# Designing a minibinder against an archaeal Type I restriction enzyme R protein N-terminal domain-containing protein

Target sequence: MKVTKEKQLYEVIKERLEEILKAKFNDFYLEITADTGFSNKLKSEIPRGREIIFNFLKKARPDITGFVKENSFSYFIVVEIKSSSIELDDIYQTKKYAQLLEAKYVLLISTNEIPEEIKRLDKAIYPYLLEGCYGYERIVLVHFDINKKRIC

Starting binder: ERERERERDFFLVQVYSSSGSSFSFFVAFAFARALSSSNKNKRVFLKFAPDNTIYVYARDDDDDDERRR

Modelled complex:
């Protein structure tokens, strides 16, 4: 059931992210890429000469991949989703995907609280742990508690 | 487990990034807007913590029936 629960989580998060993107972007696209290869629509946004990256994304891909179009340029979005606490290796896996896709917008989302030790590490090292791809936005960690709708 | 009527606040989303991230603010505000639209009987607020965490939380409005009745 873990696989089914994660797939439902991906769909919920994708829907929320689409609501978020509509607030800022007129033209965007997201697809779930955890268990399926990249669509032709997504592949067509990779600059010519960089197709080699797909050889390294055959078995492991971001959970959600997409792009926004800004002034006729495409900027990639990478989203990694965890149903457990974010660990250091998760951040480096996210950085790997972001680097390969030259993602401008990068999210690592967990249903668990963001560990204090990760925040402390980010502040203690230089350059920042969450530094994004060349000149782009920093990685954003999100705790998204989809089960905390009930009143406590 | 009984619910506590006095504790209406709960955090729905927490957003963290390195100091100086403008994208983290966009993400937090956008989540707050989306959650407000989805939860019309709740008011959604932001709290900016000193450690660069932004909390998106809702205040349960048990009188939200006033808005719909």
């Amino acid at each position: 059931m873990k696989v089914t629960k994660e797939k439902q989580l991906y769909e919920v998060i994708k829907e929320r992210l689409e609501e978020i993107l509509k607030a800022k972007f007129n033209d965007f696209y997201l697809e779930i890429t955890a268990d399926t290869g990249f669509s032709n629509k997504l592949k067509s946004e990779i600059p010519r000469g960089r197709e080699i990256i797909f050889n390294f994304l055959k078995k492991a891909r971001p959970d959600i991949t997409g792009f926004v179009k800004e002034n006729s340029f495409s900027y990639f979005i990478v989203v990694e989703i965890k149903s457990s606490s974010i660990e250091l290796d998760d951040i480096y896996q996210t950085k790997k995907y972001a680097q390969l896709l030259e993602a401008k917008y990068v999210l690592l989302i967990s249903t668990n609280e963001i560990p204090e030790e990760i925040k402390r590490l980010d502040k203690a090292i230089y350059p920042y742990l969450l530094e994004g791809c060349y000149g782009y936005e920093r990685i954003v960690l999100v705790h998204f508690d989809i089960n905390k709708k009930r009143i406590c | 487990e009984r619910e506590r009527e006095r504790e209406r606040d709960f955090f729905l989303v927490q957003v963290y990034s390195s100091s100086g991230s403008s994208f983290s603010f966009f993400v937090a505000f956008a989540f707050a807007r989306a959650l407000s639209s989805s939860n019309k009987n709740k008011r959604v607020f932001l709290k900016f913590a000193p450690d660069n965490t932004i909390y998106v939380y809702a205040r349960d409005d048990d009188d939200d029936d006033e808005r719909r009745r």

All structures here were computed rather than measured, so every effect on binding is a prediction.

## 1. F23H

F23, in the binder's first helix, lay against target Y105, L107, E137 and V140. With histidine there, predicted affinity was far lower than for the starting design, which remained the baseline. H23 hydrogen-bonded to E137 but lost L107 and V140, suggesting that a polar ring covered this hydrophobic patch poorly.

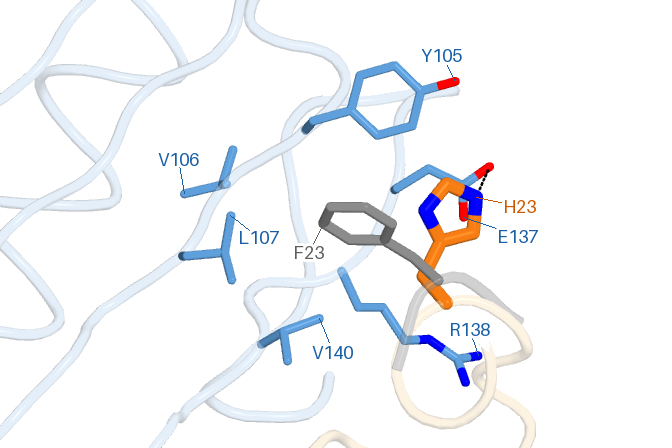
F23H near target Y105, L107, E137 and V140, with the old side chain gray, the new one orange and target residues blue. Only one of the repeated predictions is pictured each time, with dashes for its possible hydrogen bonds; the text counts only contacts that most of the models share.

## 2. S38R

Farther along that helix, S38 only grazed target R16. Arginine improved predicted binding, and this variant became the baseline. R38 formed a salt bridge with target E19, which apparently outweighed the like charge of nearby R16. Binder N39 and K42 also gained contact with target I151.

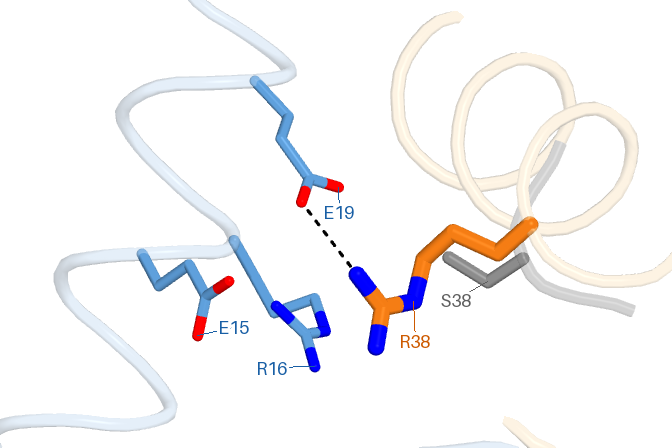
S38R with target E15, R16 and E19.

## 3. S18W

The binder's loop residue S18 hydrogen-bonded to target D122 and touched Y128 and R138. The modelled interface deteriorated sharply with tryptophan, and the baseline stood. W18 reached target K123 but lost the hydrogen bond, while binder Y16 lost packing against D122 and K123. The large ring probably crowded its neighbour.

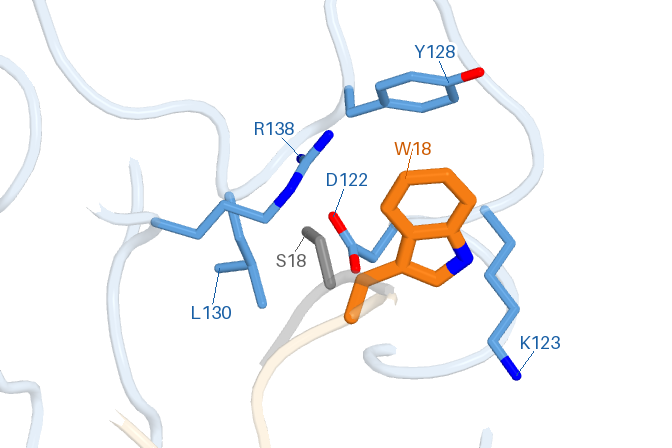
S18W among target D122, K123, Y128 and R138.

## 4. F11L and Q14E

In the binder's first strand, F11 brushed target D145, while Q14 bonded to H143 through both backbone and side chain. Predicted affinity was higher with the pair, and both were carried forward.

L11 remained marginal. E14 kept the backbone pairing, hydrogen-bonded to the backbone of target I114 and formed a salt bridge with K119, despite the nearby acid E113. Binder D51 switched its salt bridge from K119 to K123. The glutamate seemed the likelier contributor, although the substitutions were not separated.

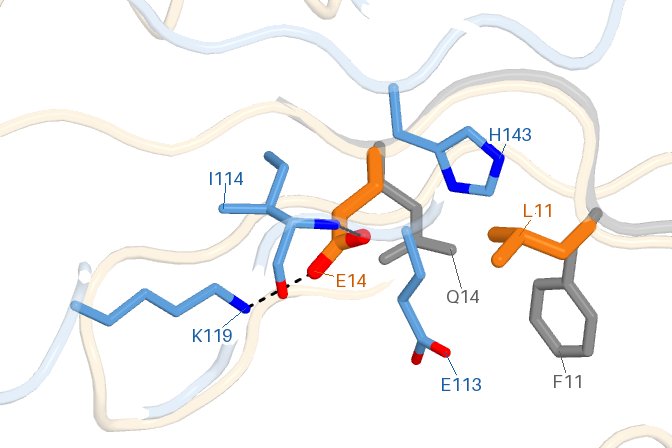
Q14E and F11L, with target E113, I114, K119 and H143.

## 5. S17N and F26M

Binder S17, in the loop, hydrogen-bonded to the backbone of target I139, and helix residue F26 rested against target I20 and K24. Together the substitutions were predicted to destabilize the complex strongly, so neither was kept. N17 bonded to the backbone of R138 instead, binder S18 and S21 lost packing, and M26 no longer reached I20. Either a shifted loop or thinner hydrophobic cover could have been responsible.

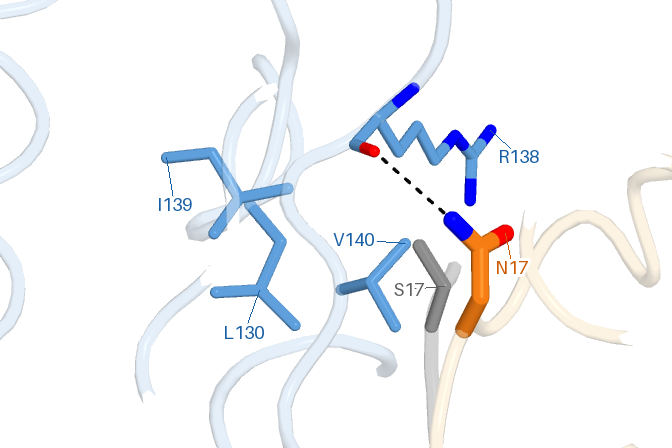
S17N with target R138, I139 and V140.

## 6. Y16R and S21T

Binder strand residue Y16 paired with the backbone of target L141, hydrogen-bonded to D122 and the K119 backbone, and lay against K119, D122, K123, L130 and L141. In the loop, S21 touched target R138. Predicted binding was greatly reduced, and the baseline held.

T21 still touched R138. R16 kept the backbone pairing and formed a salt bridge with D122, but lost the packing against both leucines, and binder E14 and S17 lost hydrogen bonds. A charge pair may have been poor compensation for the aromatic ring.

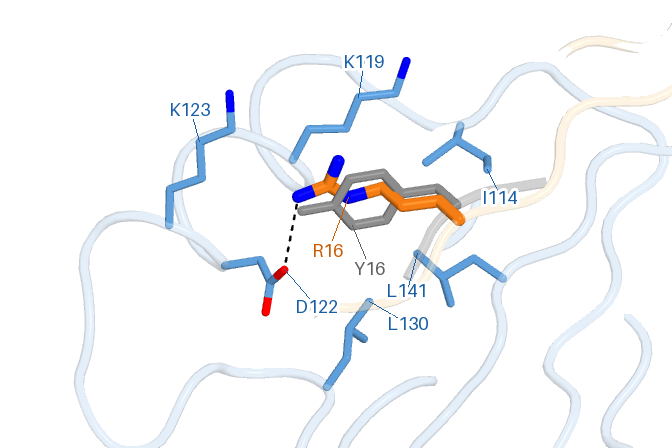
Y16R with target K119, D122, L130 and L141.

## 7. L12I and Y16V

Binder L12 made a backbone hydrogen bond to target D145, on the same strand that placed Y16 between D122 and the leucines. This pair was expected to hurt severely and was dropped. No reliable binding arrangement emerged, so there were no new contacts to read. Valine lacks tyrosine's reach and hydroxyl, a plausible cause, though L12I may have contributed.

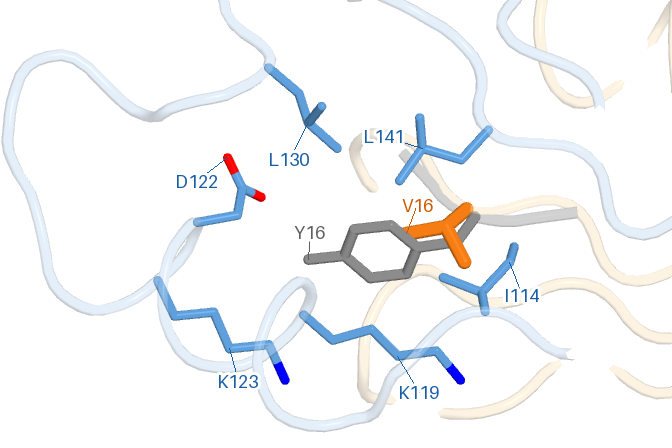
Y16V with target K119, D122, L130 and L141.

## 8. Y16D and S18R

Binder Y16 and S18 both hydrogen-bonded to target D122. Replacing them gave far lower predicted affinity, leaving the baseline in place. The binder's placement was again too uncertain to interpret. An aspartate near D122 and an arginine near target R138 could each have brought repulsion.

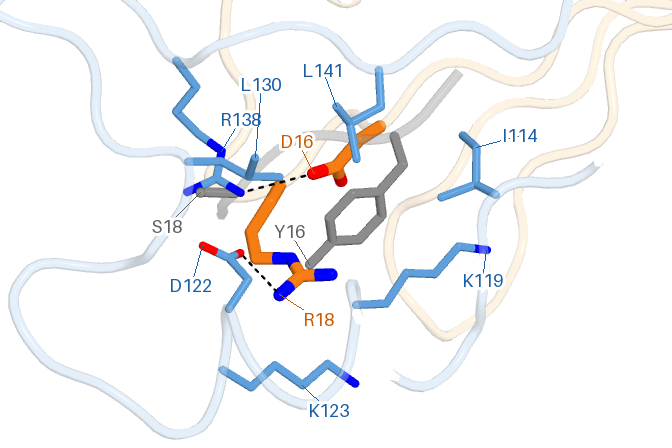
Y16D and S18R with target K119, D122, L130 and R138.

## 9. S18N and F31K

Binder S18 sat by target D122, Y128 and R138, while helix residue F31 covered I20, V142 and F144. The modelled interface deteriorated, and both substitutions were set aside. N18 preserved the D122 hydrogen bond. K31 bonded to the backbone of target C152, but left V142 and F144 and came near the positive R16. That made lysine the likelier culprit, although it was not tested alone.

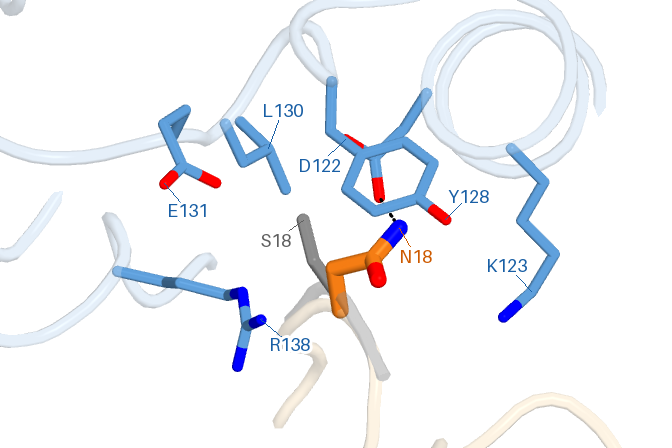
S18N with target D122, Y128 and R138.

## 10. S18L and F23E

Binder S18 supplied a hydrogen bond to target D122, and F23 covered Y105, L107 and V140. A large drop in predicted binding kept this variant from replacing the baseline. L18 touched target Y128, E131 and R138 but could not bond to D122, and E23 made only glancing contact. Both losses echoed the earlier single substitutions at these positions.

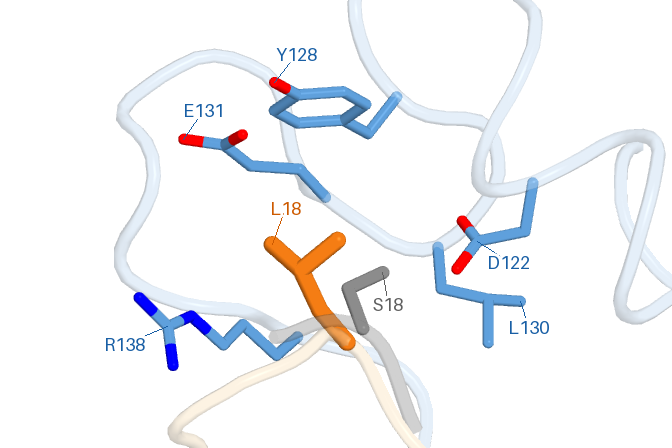
S18L with target D122, Y128, E131 and R138.

## 11. V27M and K42E

Binder helix residue V27 contacted target L107 and V140, and K42, in the second strand, lay at the fringe of target R150. The combination was predicted to destabilize the complex and was not adopted. E42 gained a salt bridge with R150, while M27 kept L107 but lost V140. Poorer hydrophobic fit may have outweighed the new charge pair.

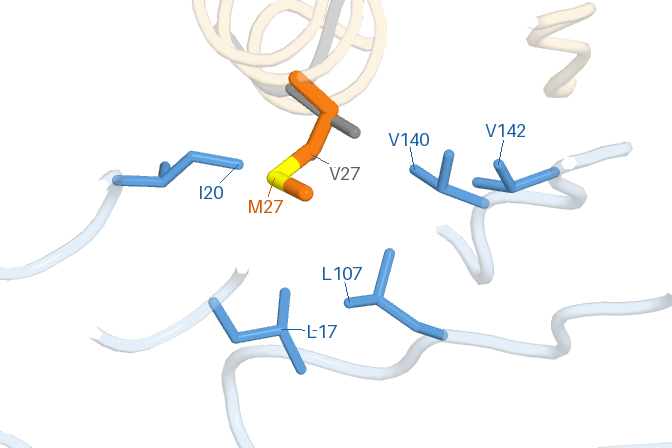
V27M with target I20, L107, V140 and V142.

## 12. S21T

This variant changed only binder S21, the loop residue against target R138. Predicted affinity was lower, so serine stayed. T21 kept that contact, but binder F23 lost its backbone hydrogen bond to target E137, and V27 lost V140. The branched side chain perhaps nudged the start of the helix. The steeper fall in variant 6 suggested that Y16R had carried its own cost.

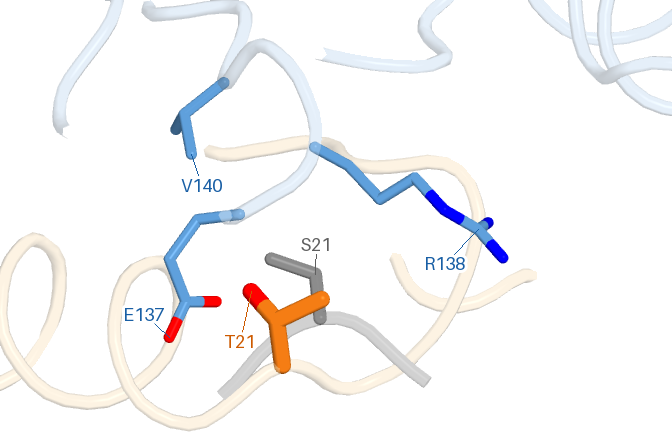
S21T with target E137, R138 and V140.

## 13. E14F and R33I

Binder E14 engaged target I114, K119 and H143, whereas helix residue R33 hardly reached target A23. Predicted binding fell steeply, and the baseline was retained. The complex could not be modelled with confidence. Phenylalanine cannot make glutamate's salt bridge or side-chain hydrogen bond, but a contribution from R33I could not be excluded.

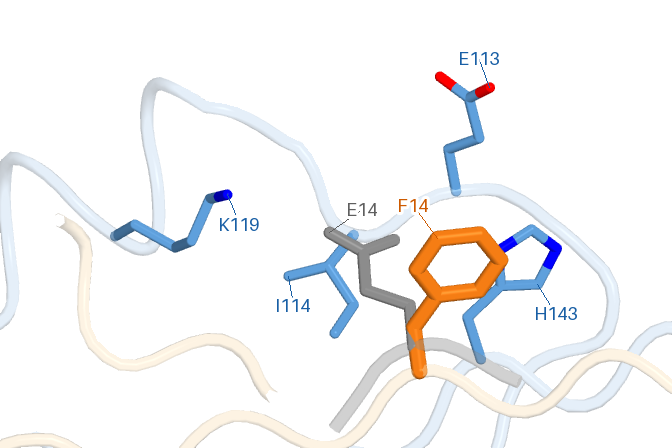
E14F with target E113, I114, K119 and H143.

## 14. E14K

Binder E14 lay between opposite charges, bridging to target K119 while close to E113. Reversing its charge was expected to hurt, and glutamate was kept. K14 formed a salt bridge with E113 and preserved the H143 pairing, but gave up I114 and K119. The site apparently favored an acid that could engage both of those residues.

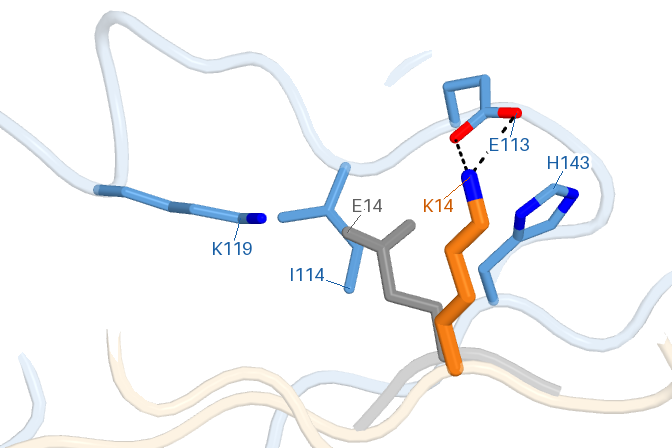
E14K with target E113, I114, K119 and H143.

## 15. F23N

Binder F23 spanned target Y105, L107, E137 and V140. Asparagine reduced predicted binding and was not carried forward. N23 touched only E137 and V140, and binder S24, F26 and V27 each lost hydrophobic contact, suggesting that phenylalanine helped seat the helix. The contacts did not explain why asparagine cost less than histidine.

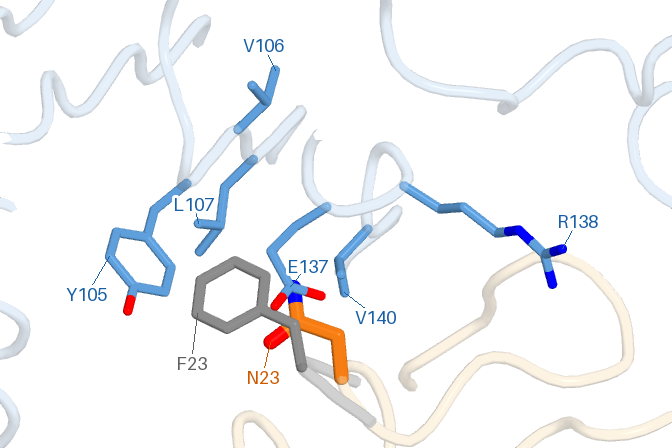
F23N with target Y105, L107, E137 and V140.

## 16. F25R and L35I

On the binder's helix, F25 had no consistent target contact and L35 only skimmed target R16. The modelled interface improved, making this variant the baseline. R25 stayed clear of the target. I35 settled against target I151 and C152, binder L12 gained K148 and C152, and binder N39 hydrogen-bonded to the I151 backbone. Closer packing at the target's C-terminus was a plausible reason, though replacing a presumably exposed phenylalanine may also have helped.

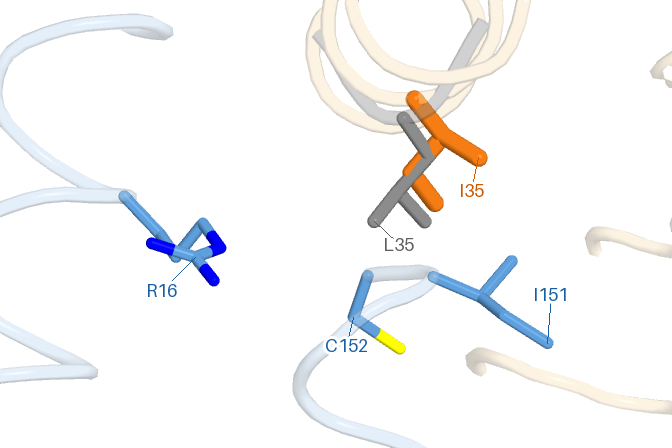
L35I with target R16, I151 and C152.

## 17. S37R

Binder helix residue S37 made no lasting contact with the target. With arginine, predicted binding was essentially unchanged, and the baseline stood. R37 did not engage the target either, probably because the position faced solvent.

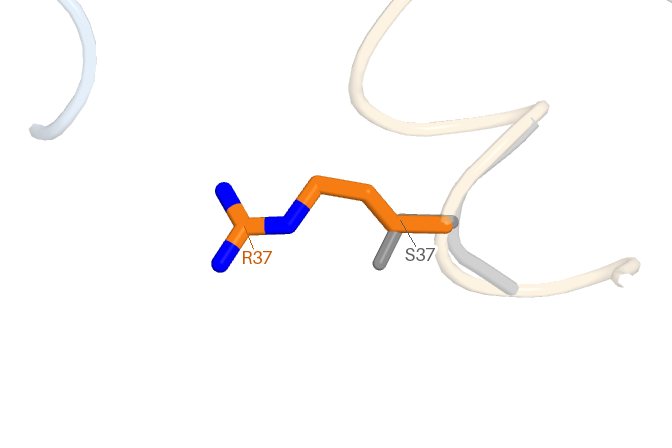
S37R, with no target residue close enough to be drawn.

## The best design

Variant 16 was best overall, carrying F11L, Q14E, F25R, L35I and S38R. Its interface was modelled with confidence, and its predicted affinity was far higher than that of the starting design.

Final binder: ERERERERDFLLVEVYSSSGSSFSRFVAFAFARAISSRNKNKRVFLKFAPDNTIYVYARDDDDDDERRR

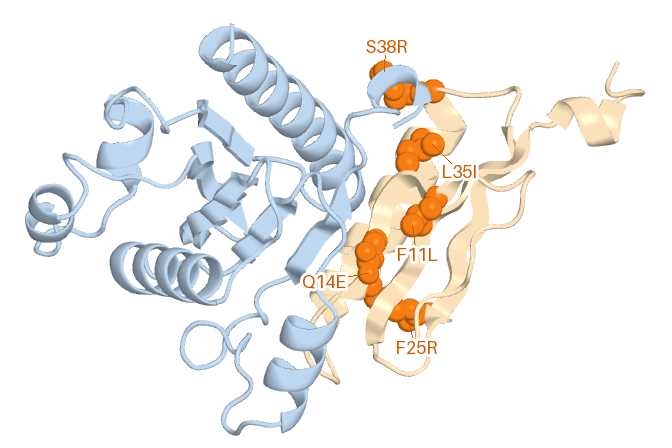
The final complex, with the target pale blue, the binder pale orange and substituted side chains as orange spheres.

## What the predictions favored

The interface rested on a strand, a loop and a helix. Binder positions 12, 14 and 16 paired with the backbone of target D145, H143 and L141. The predictions favored glutamate at 14, facing K119, and tyrosine at 16, reaching both D122 and L130. In the loop they favored small serines at 17, 18 and 21, with 18 hydrogen-bonding to D122.

On the helix, F23 was the best-supported hydrophobic anchor, covering target Y105, L107 and V140. Evidence for F26, V27 and F31 came only from paired substitutions, as did that for isoleucine at 35, against target I151 and C152. Arginine at 38, opposite target E19, was predicted to help on its own.

The predictions argued against polar residues at 23, bulk in the loop, lysine at 14 and giving up the ring at 16. New salt bridges did not rescue variants that had lost established packing.